Side-chain replacements in a minibinder against a Lachnospira sporulation protein

The target was the stage 0 sporulation protein A homolog from Lachnospira, possibly a single domain of it.

Target sequence: MDKKILIIDDDKMILKLADYVLKDEYEVKCASSGIDGIDMIQDFEPDLIMLDIEMPMMNGFEVMSLVKQNKKWNRIPILMFTSSADRETVLKAKRLGVNDYIVKPFLPEKLLESVEKTFGRNAHK

Starting minibinder: MSEAERRRLERQAKRMKRLAKRLVRLIRRIWGKDGDPELGERLARKARGAAAEKIAAVERRIAQ

In silico complex, binder last:
Amino acid sequence: MDKKILIIDDDKMILKLADYVLKDEYEVKCASSGIDGIDMIQDFEPDLIMLDIEMPMMNGFEVMSLVKQNKKWNRIPILMFTSSADRETVLKAKRLGVNDYIVKPFLPEKLLESVEKTFGRNAHK
Amino acid sequence: MSEAERRRLERQAKRMKRLAKRLVRLIRRIWGKDGDPELGERLARKARGAAAEKIAAVERRIAQ
Repeated sequence: MDKKILIIDDDKMILKLADYVLKDEYEVKCASSGIDGIDMIQDFEPDLIMLDIEMPMMNGFEVMSLVKQNKKWNRIPILMFTSSADRETVLKAKRLGVNDYIVKPFLPEKLLESVEKTFGRNAHK
Repeated sequence: MSEAERRRLERQAKRMKRLAKRLVRLIRRIWGKDGDPELGERLARKARGAAAEKIAAVERRIAQ
């Protein structure tokens, strides 16, 4: 019932927006770097990870690669934030097993729809 | 080129080195702990190598 969402993005405004939109229905924690995000997974045990691609030092693909190679965590759905929907980026994300992606900039209702879709509550497209 | 920019890059490189060490320890703890020490070491080496390349690029800019 209280699904847990971990949001990993170095952009403070994205973290504030996502927290604001999601916190009424979900338990939300935010991390401002890939390393901090990974450190939080073990104790928080998220049901969904929302993950920015473009982060300094450790980008979202590097985070996802590590998560997918952990037997306890490889089934956690991942939604990726991206500034680009170009073919190469989409194909790479799909090859690594993301569940969906959200192109920035996005509206609050789009964020909520994507989360609900990922948890299996179909938001009709 | 500017002294301020050089100092900024130096702080960035120092922070990157600290984060890389933290990442390697985290990988070894999490992936090596419950059953696959060889995977943990492989992932740690990969992460260390990737970080070293990023750090070296910043350090080359500082040296120029």

Binding was never measured, and all the structures and outcomes described here are computed predictions.

Design 1. Arg22→Glu + Asp34→Lys, both in the binder's first helix, scored far below the starting design. Arg22 had formed salt bridges with target Asp36 and Asp39 while lying against Ile35, and Asp34 had paired with target Lys72. The variant could not be placed reliably on the target, probably because the reversals would bring like charges together.

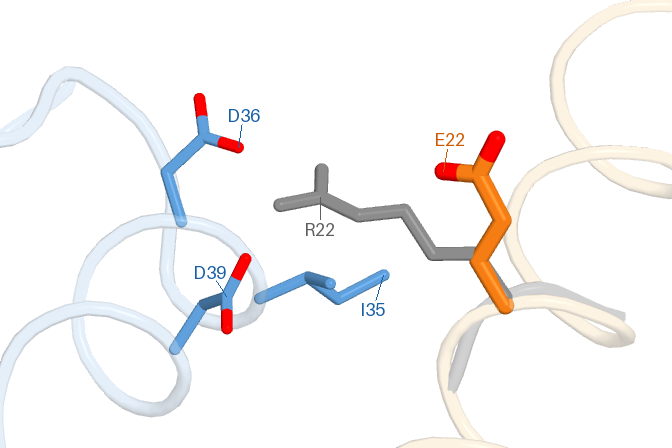
Arg22→Glu overlaid on the earlier pose near target Ile35, Asp36 and Asp39, with the old side chain gray, the new one orange and target residues blue. Throughout, dashed lines are the polar contacts of just the one model drawn; some don't hold up in repeat predictions, and the text doesn't count them.

Design 2. Leu19→Ala, in the first helix, was predicted to improve binding and became the running best. Leucine had rested against target Ile35, whereas alanine only grazed Ile35 and Met57. The contacts do not explain the gain, though a smaller side chain may have let the helix settle more comfortably.

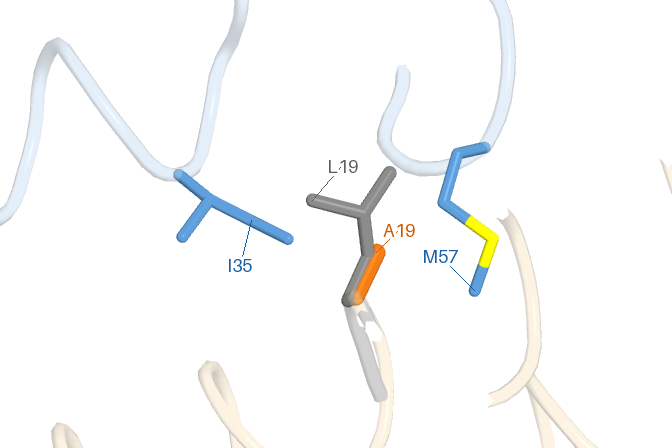
Leu19→Ala beside target Ile35 and Met57.

Design 3. For Ala20→Phe + Leu26→Met + Arg29→Trp + Leu39→Ile, the predicted effect was negative. Phe20 reached target Ile35 and Met57, and Met26 exchanged target Ile38 for Ile35. Trp29 leaned on target Gln42 in place of arginine's salt bridge to Asp39, and Ile39 found no lasting partner. Binder Trp31 also left target Ile38 and Trp73 for Gln69. Losing the charge pair may have outweighed the new contacts, but no replacement was tested alone.

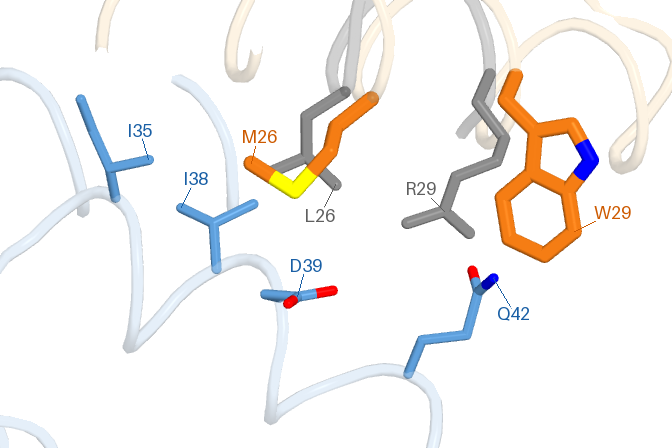
Leu26→Met + Arg29→Trp with target Ile35, Ile38, Asp39 and Gln42.

Design 4. Leu23→Phe + Ile27→Met scored far below the running best. A turn apart on the first helix, Leu23 had fitted against target Ile35 and Met58, and Ile27 against target Leu66. No dependable binding mode emerged, suggesting that this hydrophobic patch needed particular shapes as well as nonpolar chemistry.

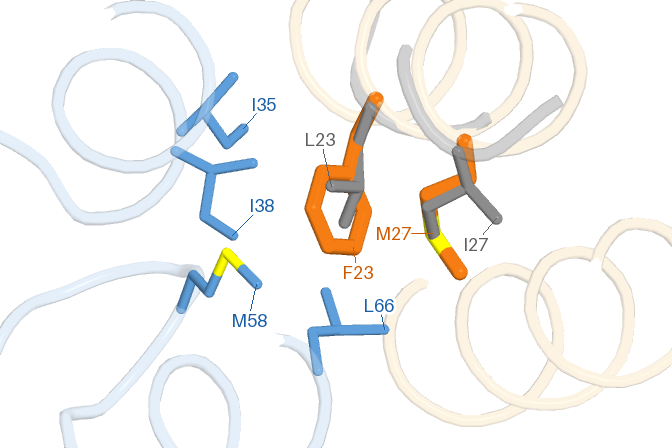
Leu23→Phe + Ile27→Met overlaid on the earlier pose, with target Ile35, Ile38, Met58 and Leu66.

Design 5. Lys54→Asn, in the second helix, was predicted to impair binding severely. The lysine had made a salt bridge to target Glu62 and a hydrogen bond to the backbone of Met57. Short, neutral asparagine presumably offered neither the reach nor the charge, and the binder's placement became uncertain.

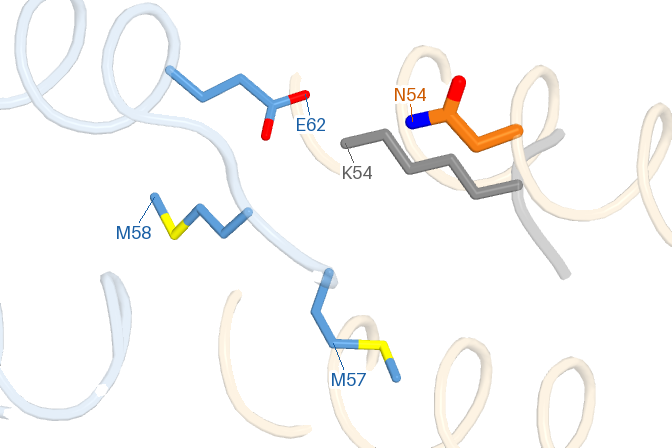
Lys54→Asn near target Met57, Met58 and Glu62.

Design 6. Arg15→Glu, in the first helix, had a strongly negative predicted effect. Neither side chain touched the target consistently, so direct contacts give no explanation. A less favorable charge near the target's acidic residues is one possibility.

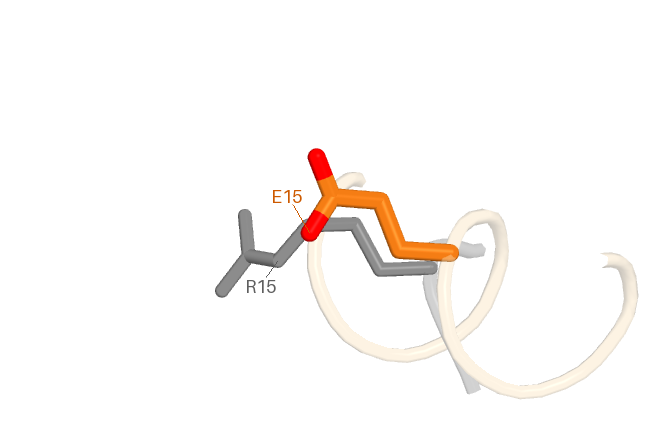
Arg15→Glu, with no target residue near enough to draw.

Design 7. Asp36→Glu + Leu39→Lys scored far above the running best, and both were carried forward. In the binder's loop, the longer Glu36 made a salt bridge to target Lys71, where aspartate had lacked a partner. On the second helix, Leu39 had only brushed target Gln69, but lysine lay along it and hydrogen-bonded to its backbone. Binder Asp34 also engaged target Asn70 and Lys72. These polar contacts apparently more than repaid binder Trp31's loss of target Ile38 and Trp73.

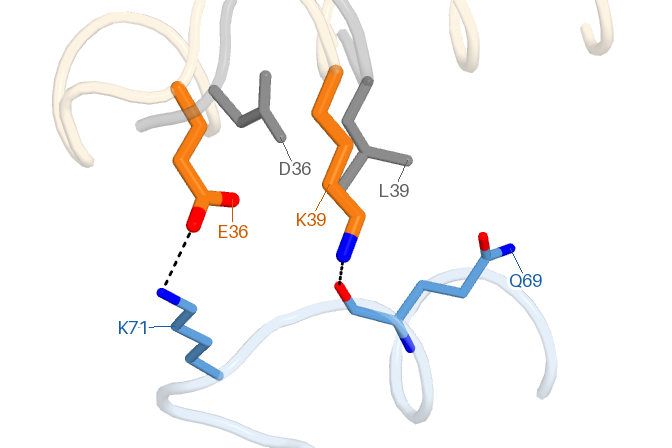
Asp36→Glu + Leu39→Lys with target Gln69 and Lys71.

Design 8. Ala13→Val + Asp34→Gln + Pro37→Ala + Ala51→Phe was predicted to improve binding, making it the new running best. Gln34 gave up the salt bridge to target Lys72 but rested against that residue, kept a hydrogen bond to Asn70 and added a backbone hydrogen bond with Lys71. On the second helix, Phe51 covered target Met57, which alanine had scarcely reached; aromatic rings generally pair well with methionine. Val13 and Ala37 made no steady target contact. Positions 34 and 51 are thus plausible contributors, though the credit cannot be divided.

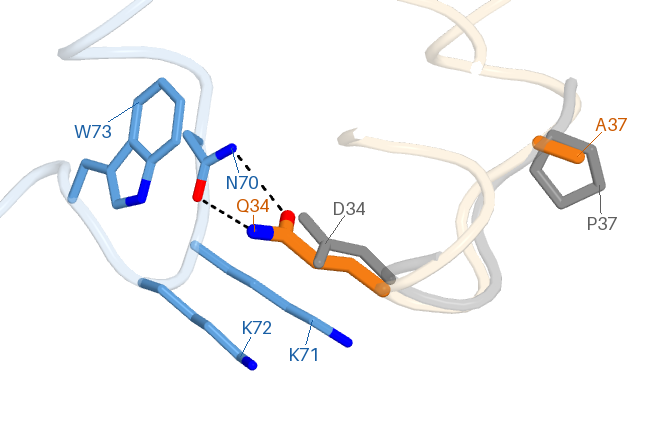
Asp34→Gln + Pro37→Ala with target Asn70, Lys71, Lys72 and Trp73.

Design 9. With Leu26→Tyr + Gln34→Glu, the binder scored far below the running best. Leu26 had sat against target Ile38 and Asp39, and Gln34 against the target's Asn70–Lys72 loop, but the variant had no trustworthy placement. Tyrosine may have been too bulky, or glutamate, lacking the amide's hydrogen-bond donor, may have suited the loop poorly.

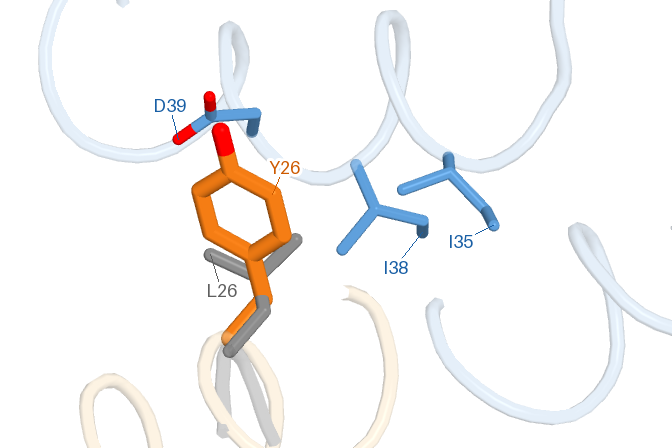
Leu26→Tyr overlaid on the earlier pose, with target Ile35, Ile38 and Asp39.

Design 10. Gln34→Asp + Lys39→Leu, restoring two starting residues, was predicted to impair binding greatly. Asp34 had no stable hold on the target loop, and Leu39 lost the hydrogen bond to target Gln69, now only skimming it. Binder Trp31 and Leu43 picked up contact with Gln69, apparently a poor substitute for the hydrogen bonds.

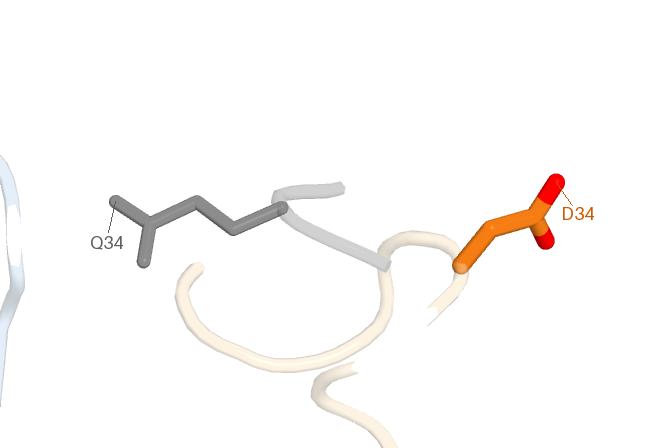
Gln34→Asp with the old binder overlaid on the new pose and no target residue near enough to draw.

Design 11. The predicted effect of Gln34→Asp + Lys39→Leu + Ala50→Lys + Glu53→Arg was strongly negative. Positions 34 and 39 lost the same contacts as in design 10. On the second helix, Lys50 lay against target Glu62 without forming a salt bridge, and Arg53 stayed unengaged. Even a renewed bridge from binder Glu36 to target Lys71 did not rescue the design.

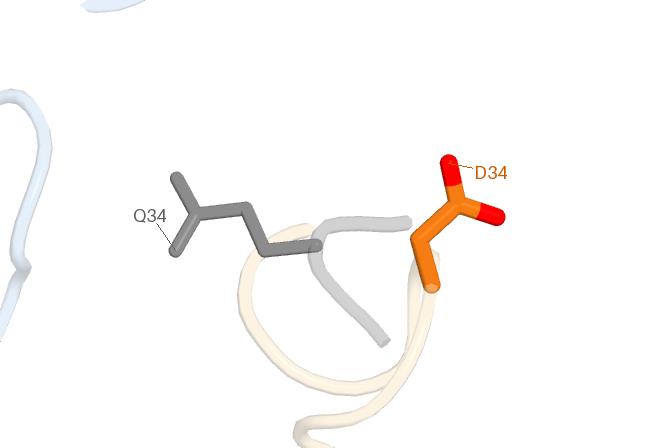
Gln34→Asp, with the earlier binder superimposed on the new pose and no target residue within drawing range.

Design 12. Leu26→Val scored about level with the running best and was not kept. The shorter valine retained target Asp39 but lost Ile38. Binder Ile30 took up contact with Ile38, and binder Arg15 met target Met57, which may have compensated.

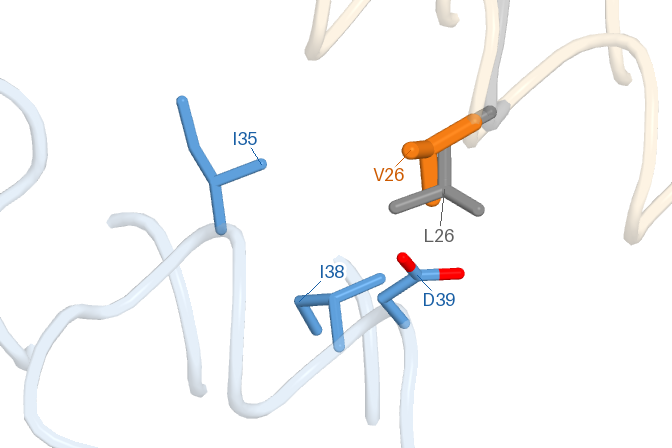
Leu26→Val beside target Ile35, Ile38 and Asp39.

Design 13. Trp31→Phe + Gln34→Glu + Phe51→Ala + Lys54→Arg was predicted to impair binding sharply. Trp31 had nestled against target Leu66 and Asn70, Gln34 had held the adjoining loop, and Phe51 and Lys54 had engaged the target around Met57 and Glu62. No reliable complex was obtained, perhaps because both ends of the interface were disturbed together.

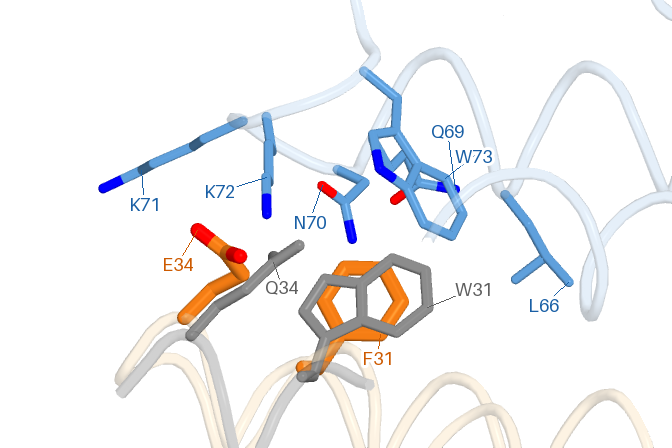
Trp31→Phe + Gln34→Glu with target Leu66, Gln69, Asn70, Lys71, Lys72 and Trp73.

Design 14. Ile30→Leu + Leu43→His scored far below the running best. Leu30 kept target Trp73 and added Gln42. On the second helix, His43 kept target Leu66 and hydrogen-bonded to Gln69, while binder Lys39 lost its hold on Gln69. Histidine may have competed with that lysine or been too polar beside Leu66, although Leu30 could share the blame.

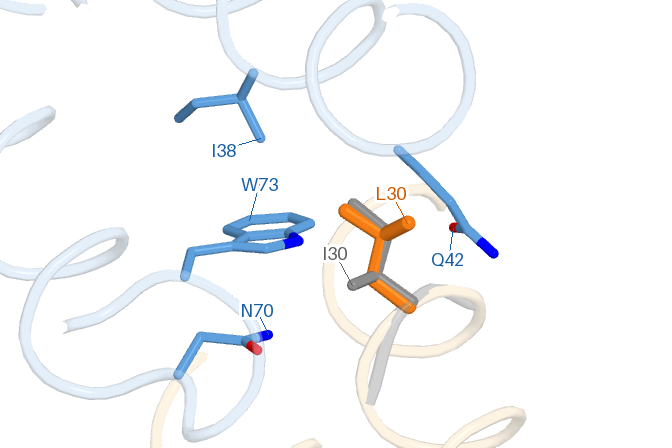
Ile30→Leu among target Ile38, Gln42, Asn70 and Trp73.

Design 15. Arg15→Phe + Glu36→Asp had a negative predicted effect. Phe15 made fuller contact with target Met57 than arginine had, but the shortened binder residue 36 no longer reached target Lys71. That loss could be responsible, as could removing the positive charge at position 15, which would fit design 6.

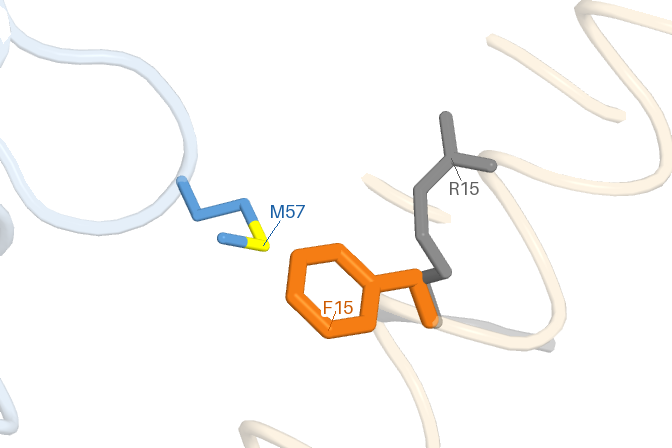
Arg15→Phe next to target Met57.

Design 16. Leu23→Phe alone was predicted to impair binding heavily. The ring retained target Ile35 and Met58 and extended to Leu66, while binder Ile27 lost its contact with Leu66. Phenylalanine probably crowded its neighbor out, and may have been enough to account for design 4.

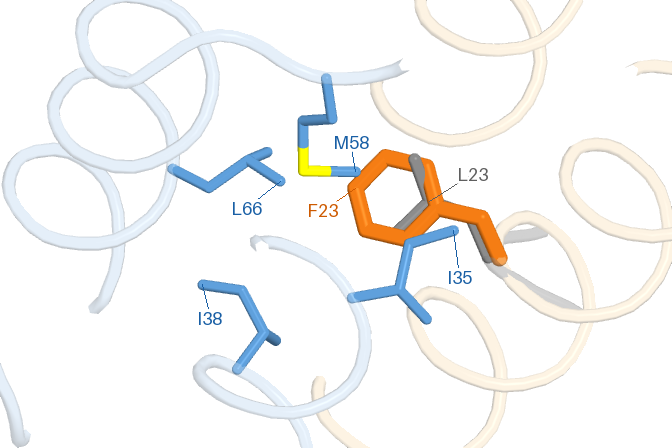
Leu23→Phe with target Ile35, Ile38, Met58 and Leu66.

Design 17. Ile30→Arg + Lys39→Gly scored far below the running best. Arg30 kept target Trp73 and added a salt bridge to Asp39 and a hydrogen bond to Gln42, while binder Trp31 gained hydrogen bonds to the target backbone. However, Gly39 lost target Gln69, and Gln34 lost its backbone bond with target Lys71. The looser grip on this region, or glycine's tendency to destabilize helices, may have outweighed the additions.

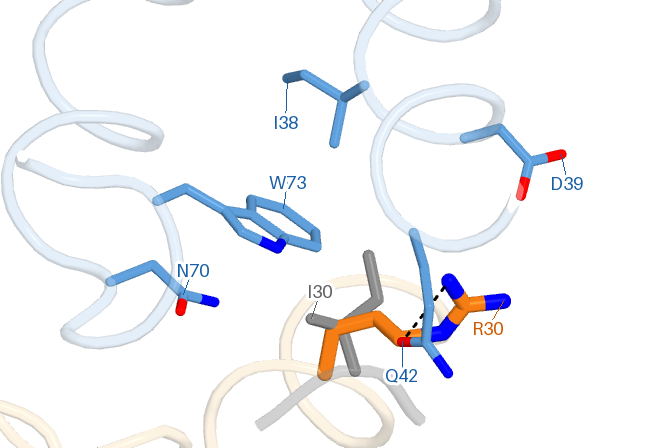
Ile30→Arg with target Ile38, Asp39, Gln42, Asn70 and Trp73.

The best overall was design 8, which scored far above the start and had a confidently modelled interface. It carried Ala13→Val + Leu19→Ala + Asp34→Gln + Asp36→Glu + Pro37→Ala + Leu39→Lys + Ala51→Phe.

Final sequence: MSEAERRRLERQVKRMKRAAKRLVRLIRRIWGKQGEAEKGERLARKARGAFAEKIAAVERRIAQ

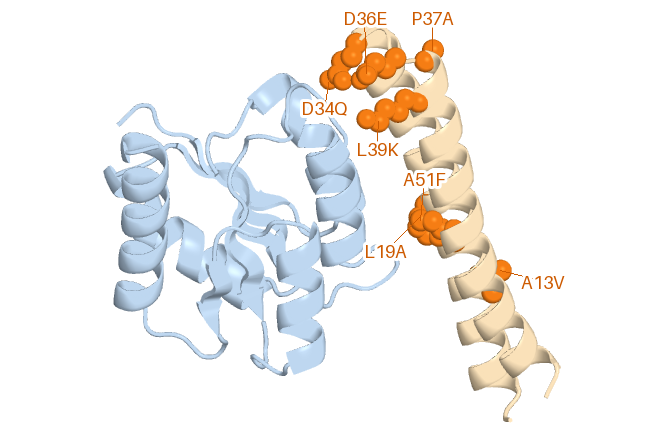
The final complex, with the target pale blue, the binder pale orange and side chains that differ from the start as orange spheres.

Against this target, the predictions favored a closely fitted hydrophobic center: binder Leu23, Leu26, Ile27, Ile30, Trp31 and Leu43 over target Ile35, Ile38, Met58, Leu66 and Trp73, with binder Met16 and Phe51 on target Met57. Alanine was preferred to leucine at binder position 19, and valine was tolerated at 26.

Around that center, they favored binder Arg22 and Arg29 facing the target's Asp36 and Asp39 patch, and binder Lys54 reaching target Glu62. The target's Gln69–Lys72 stretch was best served by long polar side chains, namely binder Gln34, Glu36 and Lys39. The clearest things to avoid in the binder were phenylalanine at 23, asparagine at 54 and glutamate at 15. Combined replacements also argued against reversing paired charges or giving up Lys39's hold on target Gln69, even in exchange for new contacts elsewhere.